# A two-helix minibinder against a Mesorhizobium metal-sensing repressor

A histidine near the target's C terminus marks one end of a long, mostly helical site lined with both hydrophobic and charged side chains. The target is a metal-sensing transcriptional repressor from an unclassified Mesorhizobium, possibly a single domain of it. The 93-residue minibinder lays two helices along this surface.

Target: MELSNNHRPFAEKGLIADLHATALKISQMTSRCMAEGELSEDALCVVSKLGQRANYAIEAIREAHQRD

Starting design: MARRRRRRRRRRELLEELLAILDRIQVAFTAIQTLAEELRQEYRALARSRGGSRREKRRAGRRIFRSLRRALQRAREGIQEYRDVMRRLEREA

The predicted pose of the binder on its target:
């Protein structure tokens, strides 16, 4: 009930927290790759997918602001 | 009437700022995605060459990792700015 009409304040805070967690995760993964001196295709694939997920979250936030 | 109009204008300015910040965050994450794909392609090229050493793979990756770090810094700065403006907008409510 509340979720359908309250996407703006509650969902947005969750999406911003997700963006922050995503940036932190990518930072941790890239730092590990640098420290170990190994390029890992799997890790880079995950970084690319995390970036895409962040952009989906950004689009959701923008859409919520523009609907109002 | 003047105070209500001024408050509405301030809220609209904050909302416009949020959208501009979102654009910058999106550019940063798009750059991260592109750079990660470039690294994957470079890794595959080095693996096929068979002449690559562990040191060469690390050197080739360091330049792109620096660019990834810069893009991540821009994303984190944008997220912090977004949170700051959001707090201002909530105070205006």
């Amino acid at each position: 009930m509340e979720l359908s009409n309250n996407h703006r304040p509650f969902a947005e805070k969750g999406l911003i927290a997700d963006l922050h967690a995503t940036a932190l995760k990518i930072s941790q993964m890239t730092s590990r790759c640098m420290a170990e001196g190994e390029l890992s295709e799997d890790a880079l694939c995950v970084v690319s997918k995390l970036g895409q997920r962040a952009n989906y979250a950004i689009e959701a936030i923008r859409e919520a602001h523009q609907r109002d | 009437m003047a105070r209500r109009r001024r408050r509405r204008r301030r809220r609209r300015e904050l909302l416009e700022e949020l959208l501009a910040i979102l654009d910058r965050i999106q550019v940063a994450f798009t750059a991260i995605q592109t750079l990660a794909e470039e690294l994957r392609q470079e890794y595959r090229a080095l693996a096929r060459s068979r002449g690559g050493s562990r040191r060469e793979k690390r050197r080739a990756g360091r330049r792109i990792f620096r660019s990834l770090r810069r893009a991540l810094q821009r994303a984190r700065e944008g997220i912090q700015e977004y949170r700051d403006v959001m707090r201002r907008l909530e105070r205006e409510a």

All structures and binding effects described here come from computation, not measurement. Mutations are always in the binder. Each variant is compared with the parent sequence, meaning the best design up to that point.

## F29L and L72M

For F29L with L72M, predicted binding is much lower. In the parent, F29 on helix 1 rests against target I26 and A54, while L72 on helix 2 meets target A23, I26 and S27. The variant has no reliable modelled pose. Changing both side chains around target I26 may spoil a shared hydrophobic patch, but their effects cannot be separated.

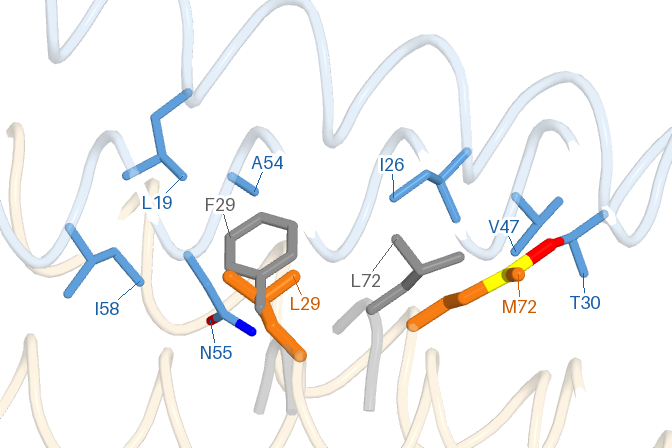
F29L and L72M near target I26, T30, A54 and I58, with old side chains in gray, new ones in orange and target residues in blue. Dashes in these pictures mark polar contacts in a single prediction; only those that persist from model to model count as bonds in the text.

## Q26N

Benchmarked against the parent sequence, Q26N ranks about equally for predicted binding. Binder Q26 on helix 1 touches target I58 and hydrogen-bonds to target R62. The shorter asparagine keeps I58 and bonds to target N55 instead, which may be a roughly even trade. The mutation is not kept.

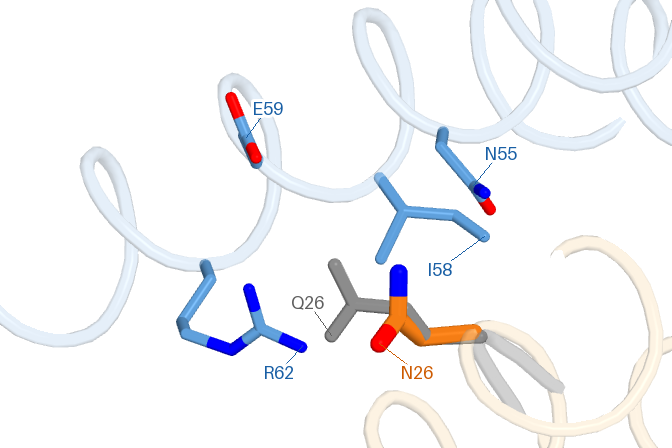
Q26N with target N55, I58, E59 and R62.

## L18Y

The L18Y mutation is predicted to compromise affinity. Binder L18 on helix 1 only grazes target H65, whereas tyrosine lies against it, and binder L15 also reaches that histidine. These added contacts do not explain the decline. The parent stands.

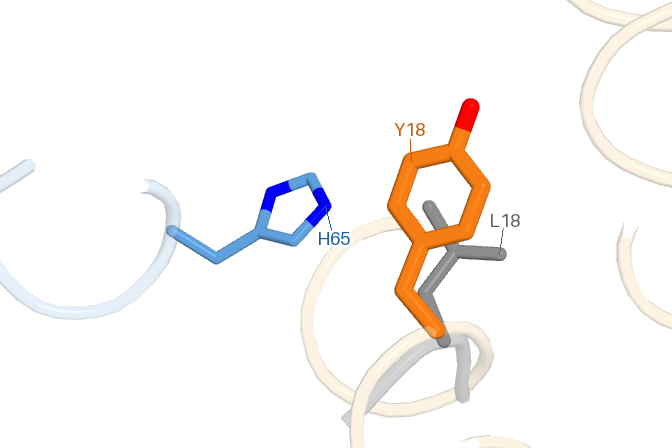
L18Y beside target H65.

## R40L and F65L

For R40L with F65L, computed binding is higher. On helix 1, leucine gives up the salt bridge from R40 to target E41 and the contact with C45, but lies against E41 and L44. On helix 2, L65 keeps the phenylalanine's contacts with target T30, M34 and L39, though not C33. Binder Y43 gains a hydrogen bond to the backbone of target L39, and binder R69 reaches M34.

Compact aliphatic side chains may seat this end of the binder better, although neither mutation is tested alone. Both enter the parent sequence.

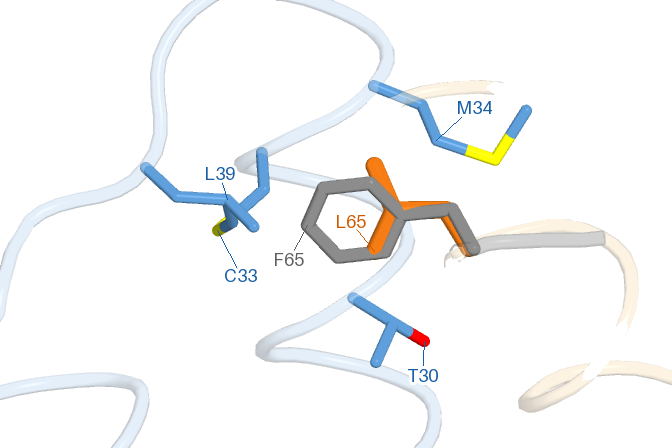
F65L among target T30, C33, M34 and L39.

## L22M and Y82F

Against the parent sequence, L22M with Y82F ranks far lower for predicted binding. L22 on helix 1 normally sits against target I58, I61 and R62. Y82 on helix 2 touches target E12, I16 and I61 and hydrogen-bonds to H65. The variant cannot be placed with confidence. Phenylalanine lacks the hydroxyl for that bond, a plausible cause, but methionine could also disturb the packing around I61.

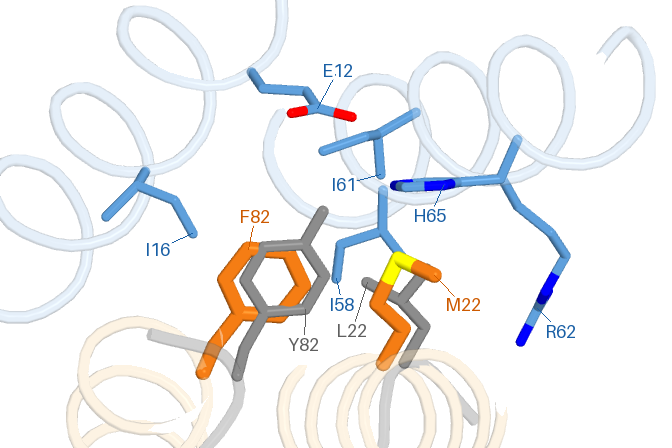
L22M and Y82F with target E12, I16, I58, I61, R62 and H65.

## Q26R and R54K

Together, Q26R and R54K are expected to spare affinity. Arginine 26 keeps the contact with target I58, but replaces hydrogen bonds to target E59 and R62 with a positive charge close to R62. On helix 2, K54 loses the salt bridge to target E38. Binder E90 regains a salt bridge to target K13, which may offset these costs. Neither mutation is kept.

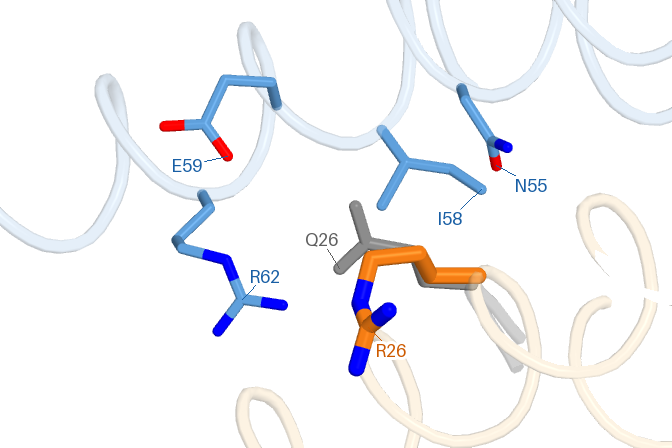
Q26R with target N55, I58, E59 and R62.

## F29M and R62L

For F29M with R62L, modelled binding is much lower. In this parent, F29 contacts target A23 and A54, while binder R62 on helix 2 has no stable partner on the target. No dependable pose emerges. This second large drop on replacing F29 suggests that its broad, rigid ring matters, though a companion mutation again clouds the inference.

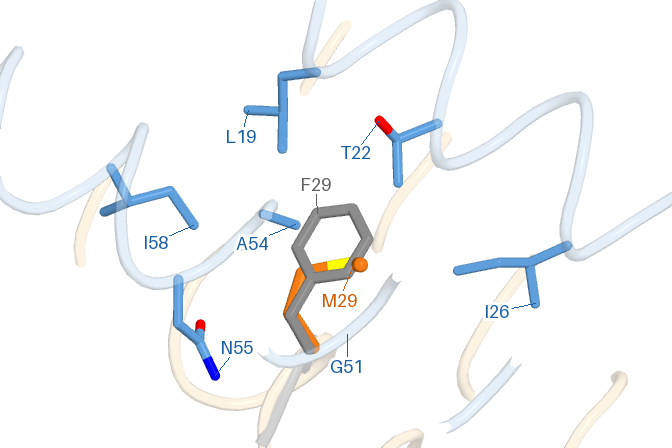
F29M among target L19, I26, A54 and I58.

## E37Y and E90D

The variant carrying E37Y and E90D ranks level with the parent for predicted binding. E37 on helix 1 hydrogen-bonds to target S48, whereas tyrosine finds no lasting contact. Position 90, at the end of helix 2, has none before or after. Binder Y43 also loses its backbone hydrogen bond, so these polar contacts appear dispensable here. The parent is unchanged.

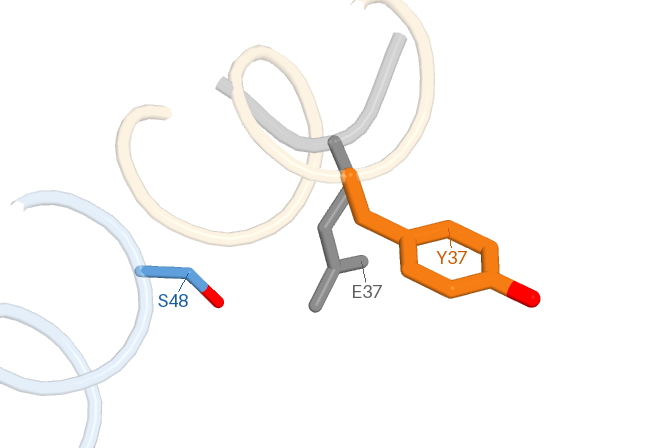
E37Y beside target S48.

## A36Q

The A36Q mutation is predicted to weaken affinity. A36 on helix 1 fits against target V47 and S48, and glutamine keeps only V47. Neighboring contacts rearrange: binder T30 loses its hydrogen bond to target N55, binder Q33 takes up that partner, and binder I32 leaves target I26. The larger side chain probably crowds a spot where the helices approach closely. Alanine stays.

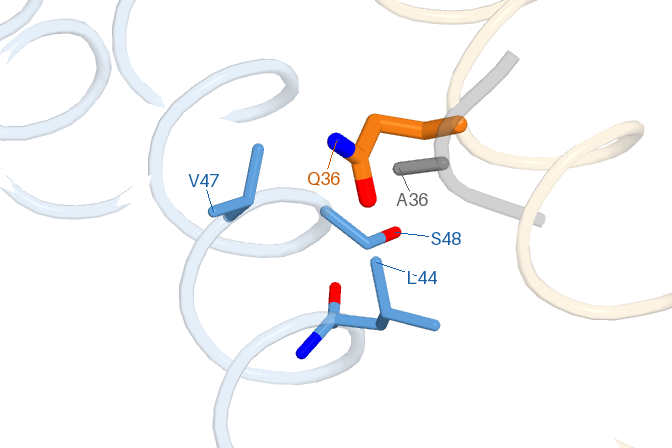
A36Q facing target L44, V47 and S48.

## Y43L and R54E

For Y43L with R54E, computed binding is steady. Y43 on helix 1 touches target L44 and bonds to the backbone of target L39, whereas leucine simply leans on that loop residue. Reversing the charge at binder position 54 removes the salt bridge to target E38. Neither polar interaction seems essential, and neither mutation is retained.

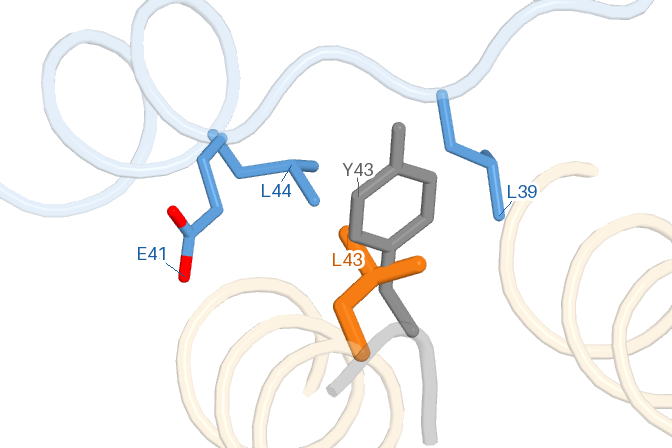
Y43L near target L39, E41 and L44.

## L22I and Y43W

Benchmarked against the parent, L22I with Y43W ranks about the same for predicted binding. Isoleucine keeps target I61 and R62 but loses I58, which binder F29 now reaches. Tryptophan trades the backbone hydrogen bond and L44 contact for contacts with target L39 and E41. Both positions seem to allow some hydrophobic substitution. The parent stands.

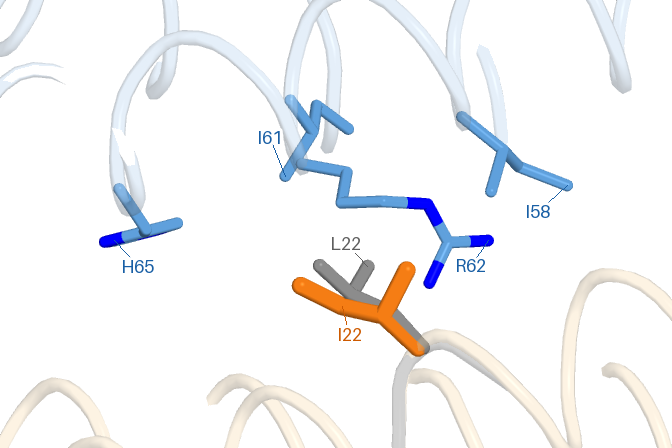
L22I with target I58, I61, R62 and H65.

## Q33S and L39A

Together, Q33S and L39A are predicted to boost affinity. Both are on helix 1. Q33 lies against target S48 and Q52, while serine hydrogen-bonds to their backbone. Alanine at binder position 39 keeps target L44 and releases target L39, which binder I64 now touches. Smaller side chains may let the helix settle closer, in keeping with the A36Q result. The credit cannot be divided, and both join the parent sequence.

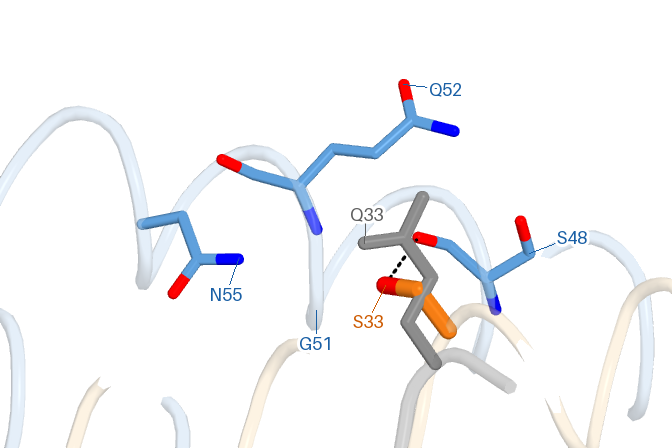
Q33S facing target S48, G51, Q52 and N55.

## A39L and Y82F

For A39L with Y82F, predicted binding is much lower, and the modelled pose is unreliable. The first mutation restores leucine opposite target L44. The second removes the hydroxyl that bonds to target H65. Since earlier parents dock with leucine at position 39, and Y82F now features in two large drops, the lost hydroxyl is the likelier cause.

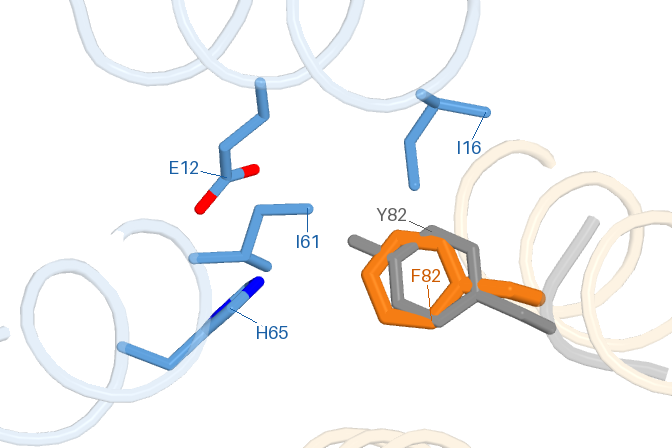
Y82F with target E12, I16, I61 and H65.

## Q26N

Against the current parent, Q26N ranks lower for predicted binding. Asparagine again keeps target I58 and bonds to N55, but this time it gives up hydrogen bonds to both target E59 and R62. That may make the exchange less even than in the starting design. Glutamine stays.

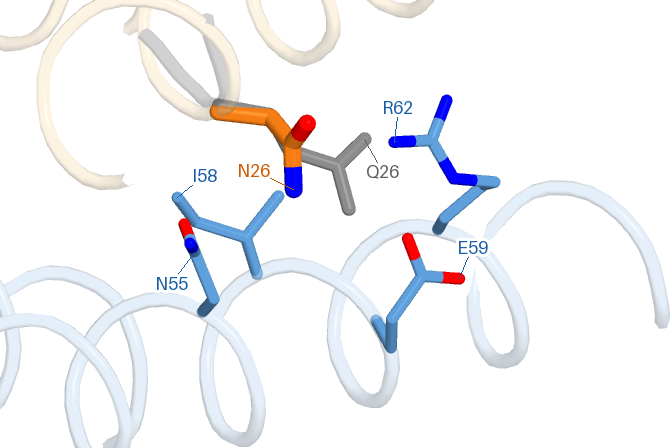
Q26N with target N55, I58, E59 and R62.

## L18Q

The L18Q mutation is expected to raise affinity. Glutamine lies against target H65, which leucine only brushes. Binder L19 also reaches H65, Y82 gains a hydrogen bond to target E12, and M86 meets target K13. Tyrosine at position 18 also touches H65 yet lowers predicted binding in an earlier parent, so contact alone is not enough. A slim, flexible polar side chain may suit this charged edge better than a bulky ring. L18Q enters the parent sequence.

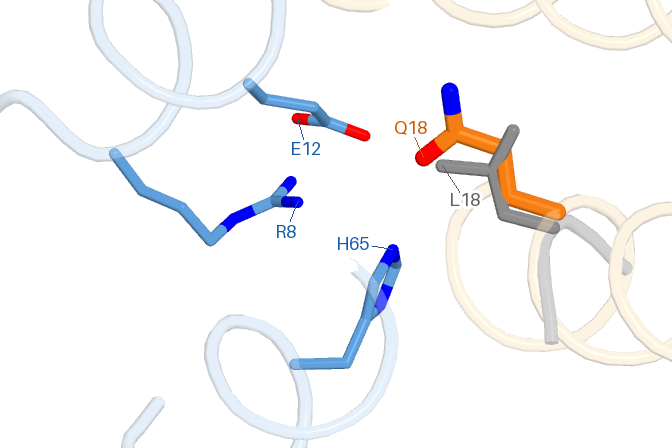
L18Q near target R8, E12 and H65.

## I79L

For I79L, modelled binding is essentially unchanged. I79 on helix 2 contacts target I16, L19 and H20, and leucine keeps L19 and H20. Similar size and hydrophobicity probably matter more here than exact branching. Isoleucine is retained.

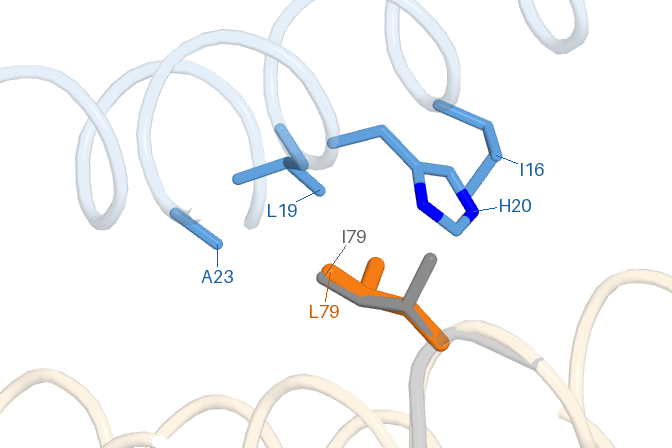
I79L among target I16, L19, H20 and A23.

## Q26N and L72V

Compared with the parent, Q26N with L72V ranks about equally for predicted binding. Asparagine again swaps target E59 and R62 for N55. The smaller valine holds target I26 and S27 but loses A23. The contacts do not explain why Q26N is tolerated here after its cost in the previous parent. Neither mutation is kept.

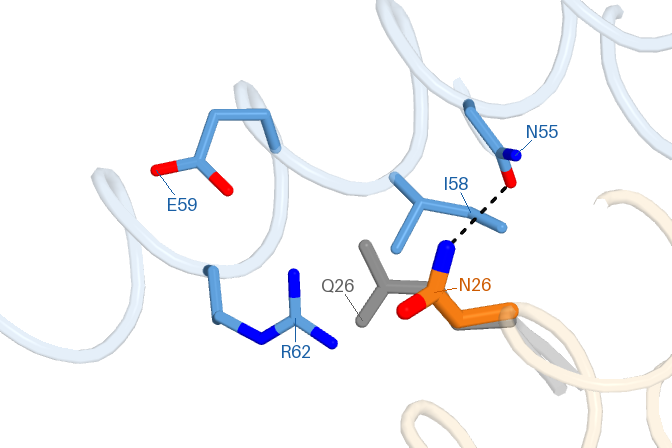
Q26N with target N55, I58, E59 and R62.

## L40F and Y82N

Together, L40F and Y82N are predicted to compromise affinity severely, and no trustworthy pose results. Phenylalanine adds bulk where L40 fits against target E41, L44 and C45. Asparagine is polar, but probably too short to reproduce the tyrosine's hydrogen bonds to target E12 and H65 or its cover of I16 and I61. Either could be responsible, though every variant lacking Y82 fares badly.

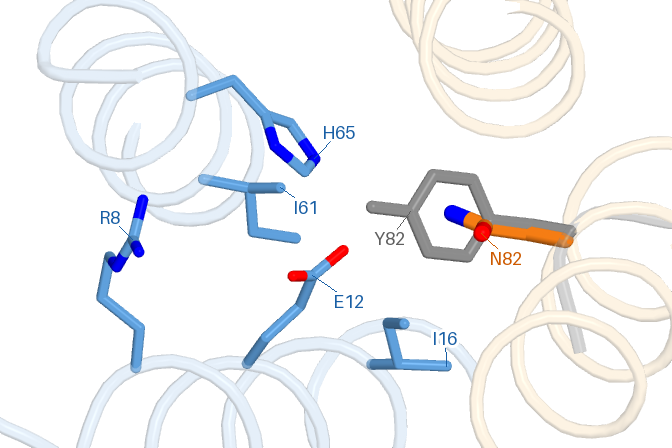
Y82N with target R8, E12, I16, I61 and H65.

## L22F and E37Q

For L22F with E37Q, computed binding is much lower. Phenylalanine keeps target I61 but loses I58 and R62, while Q37 forms a hydrogen bond to target S48, which E37 only skims. Binder Q18 leaves target H65, and F29 leaves target L19 and A23. Given the earlier tolerance of E37Y, the likelier explanation is that the ring at position 22 displaces helix 1. The parent stands.

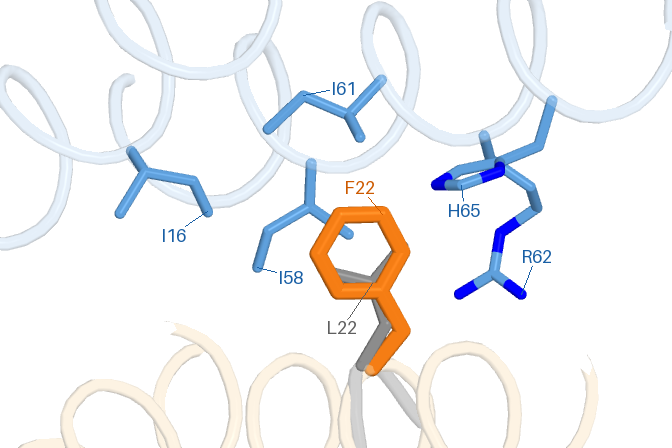
L22F among target I16, I58, I61, R62 and H65.

## Final design

The best design carries L18Q, Q33S, L39A, R40L and F65L. It ranks far above the starting design for predicted binding, and its interface is modelled with confidence.

Final sequence: MARRRRRRRRRRELLEEQLAILDRIQVAFTAISTLAEEALQEYRALARSRGGSRREKRRAGRRILRSLRRALQRAREGIQEYRDVMRRLEREA

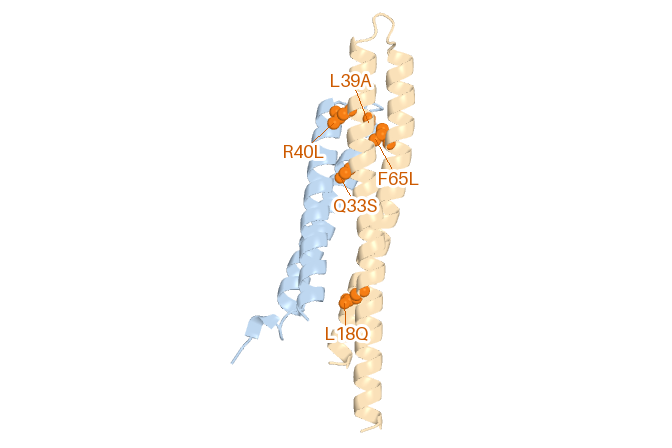
The final complex, with the target in pale blue, the binder in pale orange and side chains that differ from the start as orange spheres.

## What the target wants from a binder

The predictions favor two aromatic anchors on the binder: F29 against target L19, A23, I26 and A54, and Y82 covering target I16 and I61 while hydrogen-bonding to E12 and H65. Every replacement of either accompanies a large predicted loss, although always alongside another mutation.

Around them, the models favor medium aliphatic side chains at binder positions 22, 40, 65, 72 and 79, with some latitude at 22, 72 and 79. Small residues suit positions 33, 36 and 39, where helix 1 passes target L44, V47, S48 and Q52. Glutamine suits position 18 beside target H65 and is the safest choice at 26. Binder positions 37, 43, 54 and 90 look permissive.

The predictions argue against rings at 18 and probably 22, extra bulk at 36, and losing the F29 ring or the Y82 hydroxyl. Overall, they appear to reward close fit more than peripheral salt bridges.